# Substitutions in a nanobody against a Bacteriovorax putative lipoprotein

The target was a putative lipoprotein from unclassified Bacteriovorax, possibly a single domain of it.

Target sequence: MKRILKTALLALLFTQTQAATMIVTGACSKKPLFKQSVKIAAMSAGDFSVKVFDQYKIPYDGSTNHMSSIFNSATGLDAMEVLSDTEMRSHGWCFSINGVLADVYPHEVQIKDSDVVHWFYGYAYYNAGEWTGMCAPTFEIAPDQFCE

Starting nanobody, numbered sequentially along the chain: EVQLVESGGGLVQPGGSLRLSCAASGFPVQFYIMAWFRQAPGKEREGVSGIRLADGKTYYADSVKGRFTISSDNAKNTVYLQMNSLRPEDTAVYYCARNADPFYPIDDESGYDYWGKGTLVTVSS

The predicted pose of the binder on its target:
Amino acid sequence: MKRILKTALLALLFTQTQAATMIVTGACSKKPLFKQSVKIAAMSAGDFSVKVFDQYKIPYDGSTNHMSSIFNSATGLDAMEVLSDTEMRSHGWCFSINGVLADVYPHEVQIKDSDVVHWFYGYAYYNAGEWTGMCAPTFEIAPDQFCE
Amino acid sequence: EVQLVESGGGLVQPGGSLRLSCAASGFPVQFYIMAWFRQAPGKEREGVSGIRLADGKTYYADSVKGRFTISSDNAKNTVYLQMNSLRPEDTAVYYCARNADPFYPIDDESGYDYWGKGTLVTVSS
């Protein structure tokens, strides 16, 4: 009886850790808009993202190559935040895998169960001829343009 | 209003060089991805080179790496394509294009929302 109980506990722990996790963080809060775990075969992060967004009916505009909009986020010119004559932020979706910012496109990286794919709205900052950052989290500033 | 005007095309012998210019108006290039595409007769349009001006990241098609260089002069609102060691297979109409999402893949044509009318490059002996 005691050995059966230990085996069942271990099986529950392994089951909980053998799913890939999708996290989506928007412009306005560090609290995720979406977090779900899905058991998968090995696939690209792009395939995983499309699979999860379709399965959970998440509104998005994108492909396995890029997400332009998730949860009806602003895109293109509407994602440009003009601060002054010399200052602006360009916002768009970035992703990380297991807390590490990706430097490749989503279809170019493979993931498996236990991996965490995190899409977050991020920005590049321009001031007086200089750009800084490319995927700074937008929620850290929560700009009025997106977050009234 | 937005305009992209390509120039610098022409007839050149194999091994020669040309410099293409894309003069932009109605928007500041430094906030965008700017790219060159080309279309040869009877072929699909293909990406040649691009630059994400937010961090200076560049893309080159394998067929042009080491021969072509993309650059910008933000003060002139102009993007350039320096083309060296030209080959007959580089013969095409070259188009300048703009993408307003700097997080978009530079080589993905579907991200580009404005296109110039093109400039013809002919490489022939």

All structures and binding changes here were predicted by a computational model, and none was measured.

## 1. Gln30Asn and Pro105Leu

The binder's Gln30, in CDR1, lay against target Tyr126 and made a backbone hydrogen bond to Trp131, while Pro105, in CDR3, rested on target Asn65, His66 and Tyr105. Together, Gln30Asn and Pro105Leu reduced predicted binding relative to the starting design. The variant could not be placed reliably on the target, so neither substitution could be singled out.

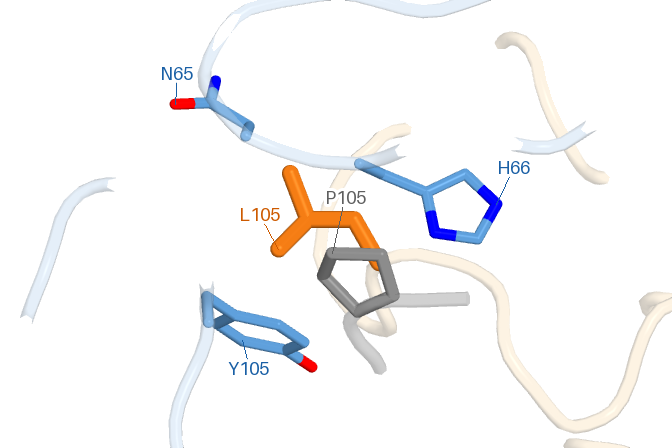
Pro105Leu beside target Asn65, His66 and Tyr105, with the old side chain gray, the new one orange and the target's residues blue. Each close-up shows one of several predicted models, with close polar atoms joined by dashes; some don't hold up in repeat predictions, and the text doesn't count them.

## 2. Leu53Lys

Leu53, in the binder's CDR2, only grazed target Trp131. In simulations, the Leu53Lys variant was predicted to bind more favorably than the starting design, and it became the best design so far. Lysine grazed Trp131 too, so the contacts did not explain the gain.

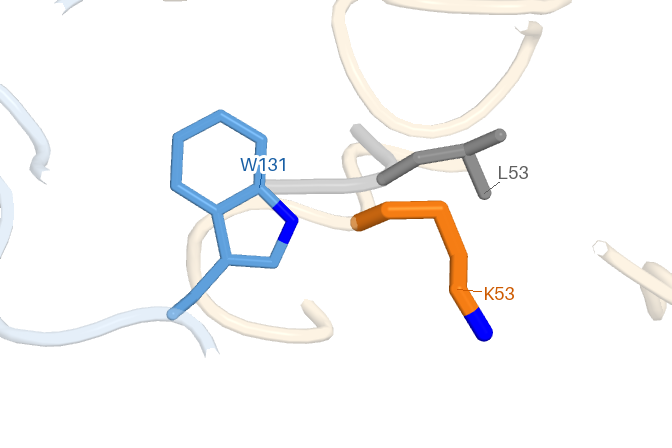
Leu53Lys near target Trp131.

## 3. Pro105Met

Pro105Met replaced the proline lying across target Asn65, His66 and Tyr105. The variant was expected to bind less tightly than the best design so far. Methionine kept only Tyr105, while the binder's Ala100 left target Leu77 and its Phe103 lost a backbone hydrogen bond to His66. Proline's ring restricts the backbone and probably helped hold CDR3 in shape.

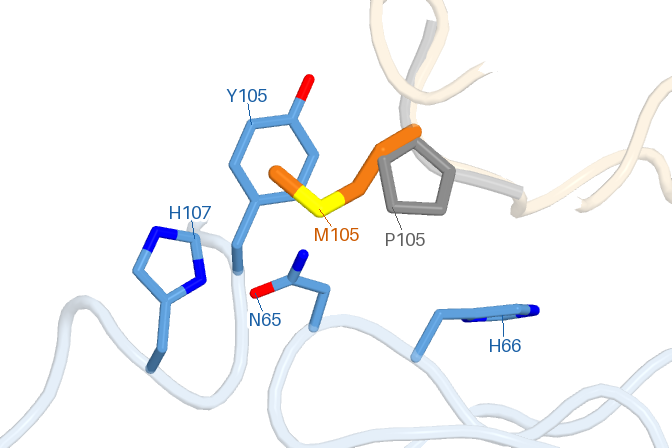
Pro105Met with target Asn65, His66, Tyr105 and His107.

## 4. Asp101Thr

Asp101Thr removed a CDR3 carboxylate that hydrogen-bonded to target His66. The predicted outcome was a steep decline in binding. No dependable model of the complex emerged. Threonine, uncharged and branched near the backbone, may have been a poor partner for the histidine or a poor fit for the loop.

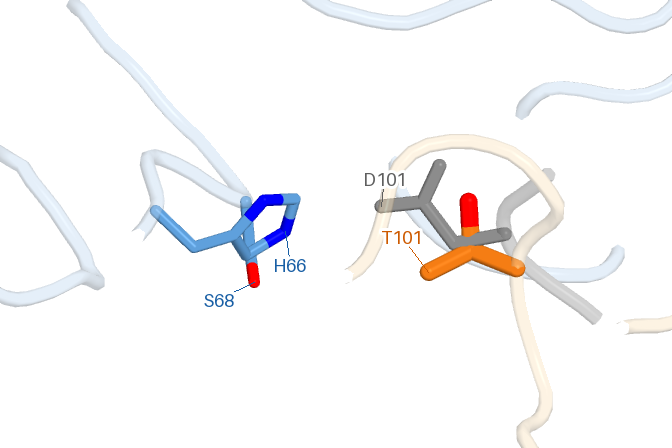
Asp101Thr near target His66 and Ser68.

## 5. Phe31Leu and Ala100Pro

The binder's Phe31, in CDR1, sat against target Met88, Tyr126 and Trp131, and Ala100, in CDR3, against Gly76 and Leu77. With Phe31Leu and Ala100Pro, the binder was predicted to grip more tightly than the best design so far, and both were carried forward. Each new residue kept its predecessor's partners. Leucine may have fitted the hydrophobic patch better, or proline may have stiffened the loop.

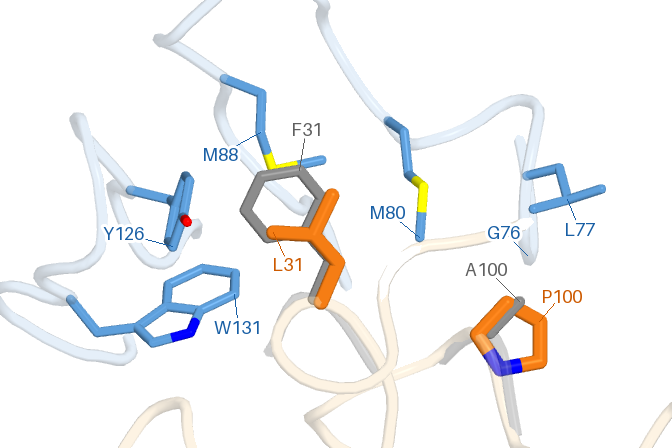
Phe31Leu and Ala100Pro with target Gly76, Leu77, Met80, Met88, Tyr126 and Trp131.

## 6. Tyr104Thr

The binder's Tyr104, in CDR3, leaned on target His66. The computed effect of Tyr104Thr was about neutral, and the best design so far stood. Threonine still reached His66, suggesting that the ring was dispensable. Binder Phe103 gained contact with target Ser90, perhaps offsetting the lost hydrogen bonds from Asp101 to target His66 and from Asp108 to target Asn65.

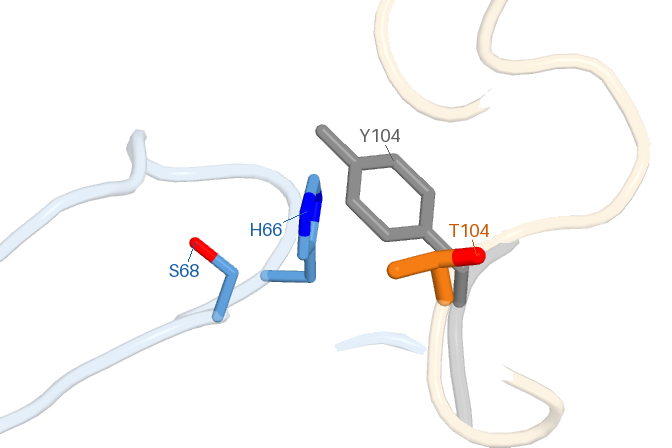
Tyr104Thr beside target His66 and Ser68.

## 7. Leu31Asn and Lys57Ser

The binder's Leu31 covered target Met88, Tyr126 and Trp131, while Lys57, in CDR2, brushed target Asp103. In simulations, the variant with Leu31Asn and Lys57Ser was predicted to bind far less favorably than the best design so far. Asparagine lost Tyr126 and serine made no lasting contact, although binder Arg52 gained a hydrogen bond to target Tyr105. Putting a polar amide on a hydrophobic patch was a likely cost, but losing the lysine's charge may also have mattered.

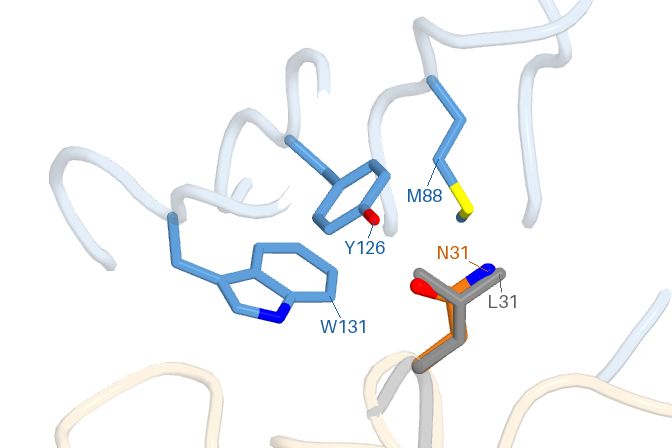
Leu31Asn against target Met88, Tyr126 and Trp131.

## 8. Tyr104Lys and Pro105Tyr

Tyr104Lys and Pro105Tyr changed neighboring binder residues that both touched target His66, the proline also meeting Asn65 and Tyr105. The variant was expected to bind much less tightly than the best design so far.

Lys104 hydrogen-bonded to target Ser68, the new tyrosine added target His107 to the proline's partners, and binder Lys57 bonded to the backbone of target Asp103. However, the bonds from binder Asp101 to His66 and Asp108 to Asn65 disappeared. Variant 6 had tolerated those same losses, so the missing proline or the added charge was a more plausible cause.

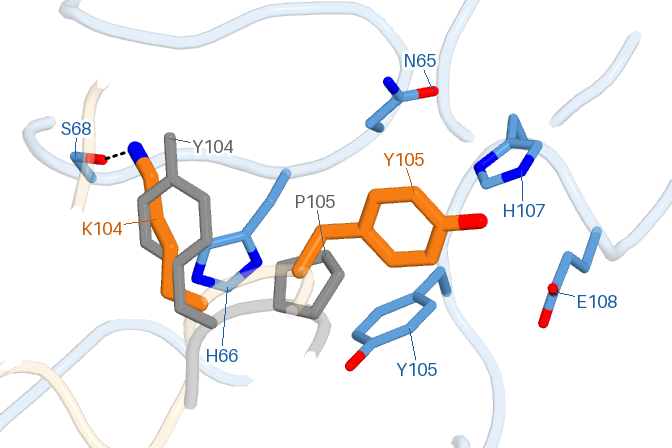
Tyr104Lys and Pro105Tyr with target Asn65, His66, Ser68, Tyr105, His107 and Glu108.

## 9. Pro102Leu

Pro102Leu altered a CDR3 residue that rested on target Ser90. The predicted outcome was a large improvement, making this the best design so far. Leucine kept Ser90 and also reached target Trp131, already a partner of binder Leu31. The longer nonpolar side chain probably buried more of the tryptophan's ring.

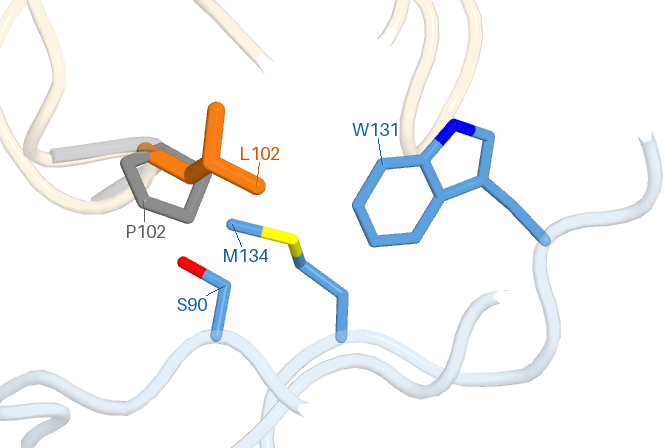
Pro102Leu among target Ser90, Trp131 and Met134.

## 10. Asp108Ala

Asp108, in the binder's CDR3, had only a marginal contact with target Asn65. With Asp108Ala, the modelled grip was about as tight as that of the best design so far, which was retained. Alanine had no regular partner, suggesting that this edge contact contributed little.

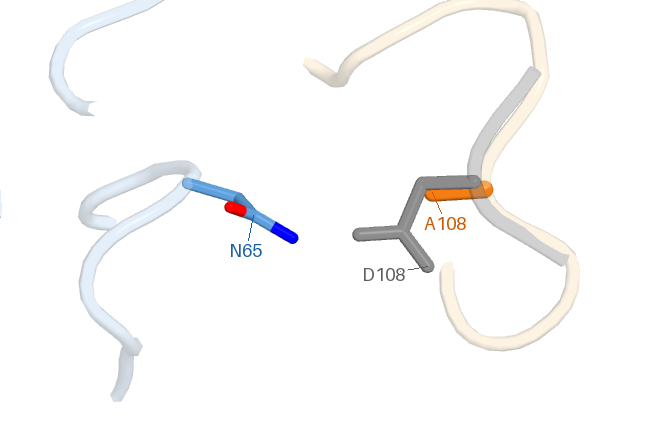
Asp108Ala near target Asn65.

## 11. Pro105Leu and Asp108Asn

Pro105Leu replaced the ring on target Asn65, His66 and Tyr105, and Asp108Asn neutralized the acid at the edge of Asn65. Their computed effect, judged against the best design so far, was a reduction in binding.

Leucine kept the proline's partners and added a backbone hydrogen bond to His66, while asparagine made no persistent contact. Binder Asp101 lost its bond to His66, and Leu31 left target Met88. Since position 108 had tolerated alanine, removing the proline was the likelier cause.

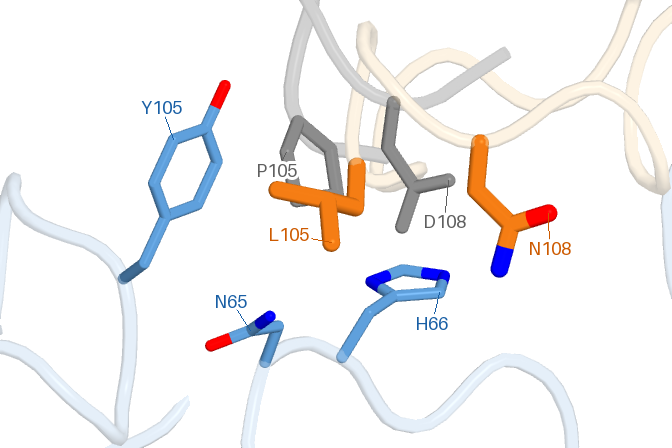
Pro105Leu and Asp108Asn with target Asn65, His66 and Tyr105.

## 12. Leu102Arg and Phe103Tyr

The binder's Leu102 touched target Ser90 and Trp131. Phe103 nestled among target His91, Gly92, Cys94, Gly122, Tyr123, Met134 and Cys135, with its backbone bonded to His66. In simulations, the variant with Leu102Arg and Phe103Tyr was predicted to bind far less favorably than the best design so far.

Arginine gave up Trp131, lay against Ala124 and Met134, and hydrogen-bonded to Ser90 and the Met134 backbone. Tyrosine also bonded to that backbone but lost Gly122 and Tyr123. The new bonds probably could not repay the lost packing and the cost of burying polar groups, though the share of each substitution was unknown.

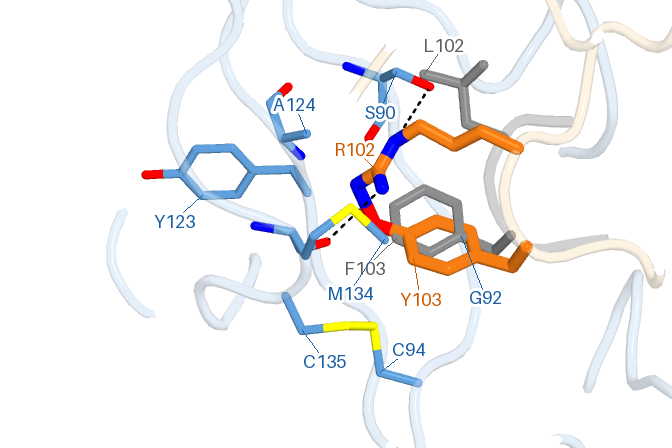
Leu102Arg and Phe103Tyr with target Ser90, Gly92, Cys94, Tyr123, Ala124, Met134 and Cys135.

## 13. Lys57Ile and Pro105Leu

The binder's Lys57 skimmed target Asp103 and Tyr105, and Pro105 lay on Asn65, His66 and Tyr105. With Lys57Ile and Pro105Leu, the variant was expected to bind less tightly than the best design so far. Isoleucine made no lasting contact. Leucine preserved the proline's partners, but binder Asp101 again lost its bond to His66. This fitted a loop-shaping role for proline, without excluding a contribution from Lys57.

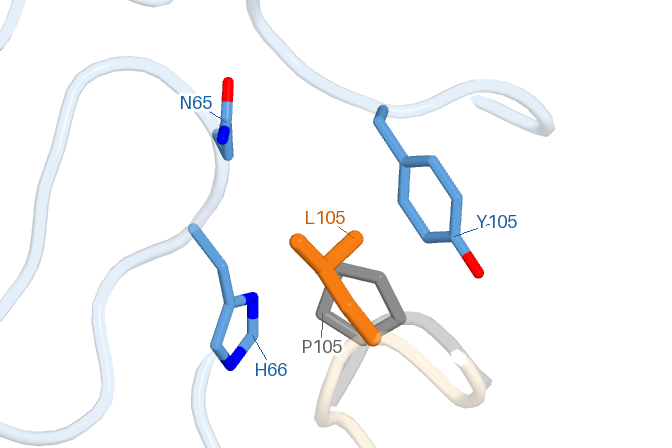
Pro105Leu against target Asn65, His66 and Tyr105.

## 14. Arg98Ile

Arg98Ile replaced a residue at the base of CDR3 that scarcely reached target Leu77. Predicted binding declined relative to the best design so far. Isoleucine did not engage the target, but so faint a lost contact hardly explained the result. Arginine may have supported the loop from within the binder.

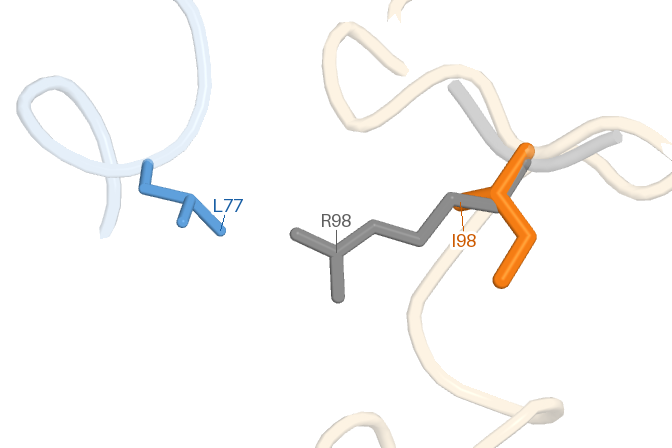
Arg98Ile near target Leu77.

## 15. Pro100Ala

Pro100Ala restored the binder's original residue against target Gly76 and Leu77. The predicted grip was about as tight as that of the best design so far, and proline stayed. Alanine kept both contacts, so either compact residue appeared adequate. This pointed to Phe31Leu as the source of the gain in variant 5, although Leu102 had been added since.

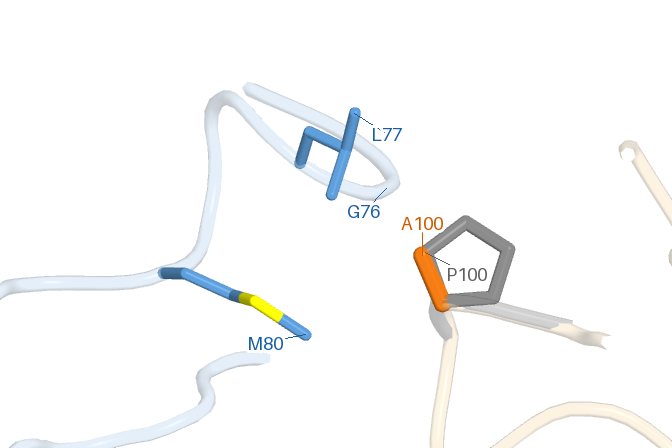
Pro100Ala with target Gly76, Leu77 and Met80.

## 16. Lys57Arg and Leu102Phe

The binder's Lys57 lightly touched target Asp103 and Tyr105, while Leu102 spanned Ser90 and Trp131. The computed effect of Lys57Arg and Leu102Phe, against the best design so far, was a large reduction in binding. Arginine hydrogen-bonded to the Asp103 backbone, and phenylalanine kept Trp131 but lost Ser90. The rigid ring may have been too bulky for this space, though it was not tested alone.

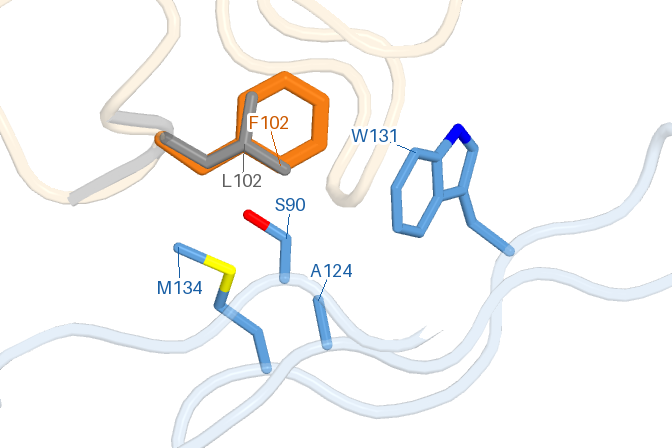
Leu102Phe among target Ser90, Ala124, Trp131 and Met134.

## 17. Asp101Phe

Asp101Phe put an aromatic ring in place of the binder's hydrogen bond partner for target His66. In simulations, the variant was predicted to bind far less favorably than the best design so far.

Phenylalanine lay against target Thr75 and Gly76 instead, and binder Tyr104 gained packing and a hydrogen bond with Ser68. Binder Pro105 left Asn65, and Ile106 lost its backbone bond to target Tyr105. Taken with Asp101Thr, this suggested that aspartate helped seat the whole loop, since losing only its His66 bond need not be so costly, as variant 6 showed.

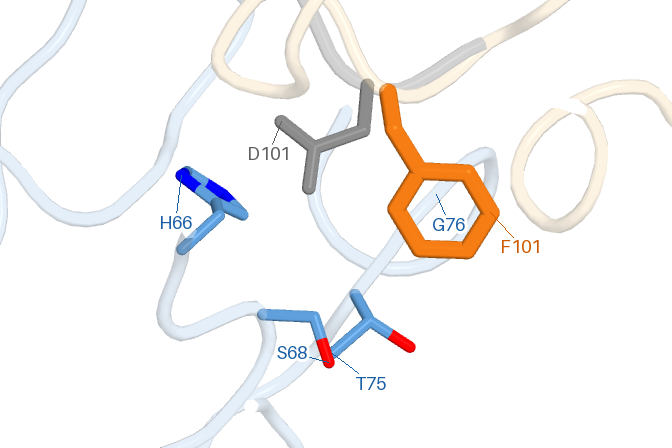
Asp101Phe with target His66, Ser68, Thr75 and Gly76.

## The final design and what the target wants

The best design overall was variant 9, carrying Phe31Leu, Leu53Lys, Ala100Pro and Pro102Leu. It was predicted to bind far better than the starting design, with a confidently modelled interface.

Final sequence: EVQLVESGGGLVQPGGSLRLSCAASGFPVQLYIMAWFRQAPGKEREGVSGIRKADGKTYYADSVKGRFTISSDNAKNTVYLQMNSLRPEDTAVYYCARNPDLFYPIDDESGYDYWGKGTLVTVSS

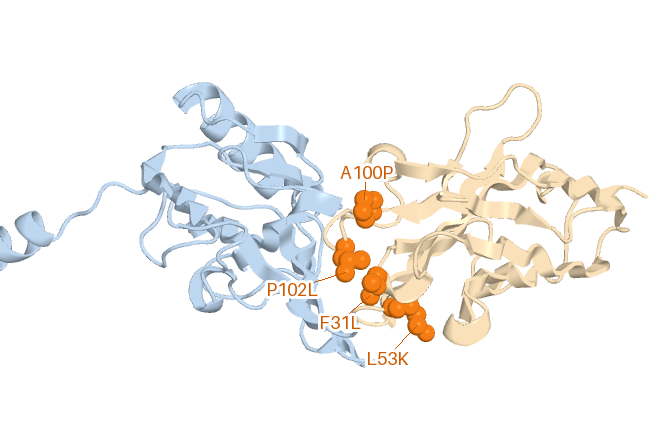
The final complex, with the target pale blue, the binder pale orange and side chains that differ from the start as orange spheres.

The predictions favored medium-sized nonpolar side chains around target Trp131: leucine at binder position 31, also covering Met88 and Tyr126, and leucine at 102, also touching Ser90. Binder Phe103 had the broadest packing, among target Gly92, Cys94, Tyr123, Met134 and their neighbors. Near target His66, the predictions favored Asp101 and Pro105, as every variant replacing either fared worse.

Elsewhere in the binder, Arg98 and Lys53 were favored despite minimal contact. Position 100 accepted alanine or proline, 104 accepted threonine, and 108 accepted alanine. Gln30, Tyr32, Arg52, Ala54, Asp55 and Ile106 completed the interface but were not tested individually.

The predictions argued against polar groups at binder positions 31, 102 and 103 and an aromatic ring at 102, though that evidence came from paired substitutions. Above all, they discouraged trading nonpolar packing or the shape of CDR3 for new hydrogen bonds.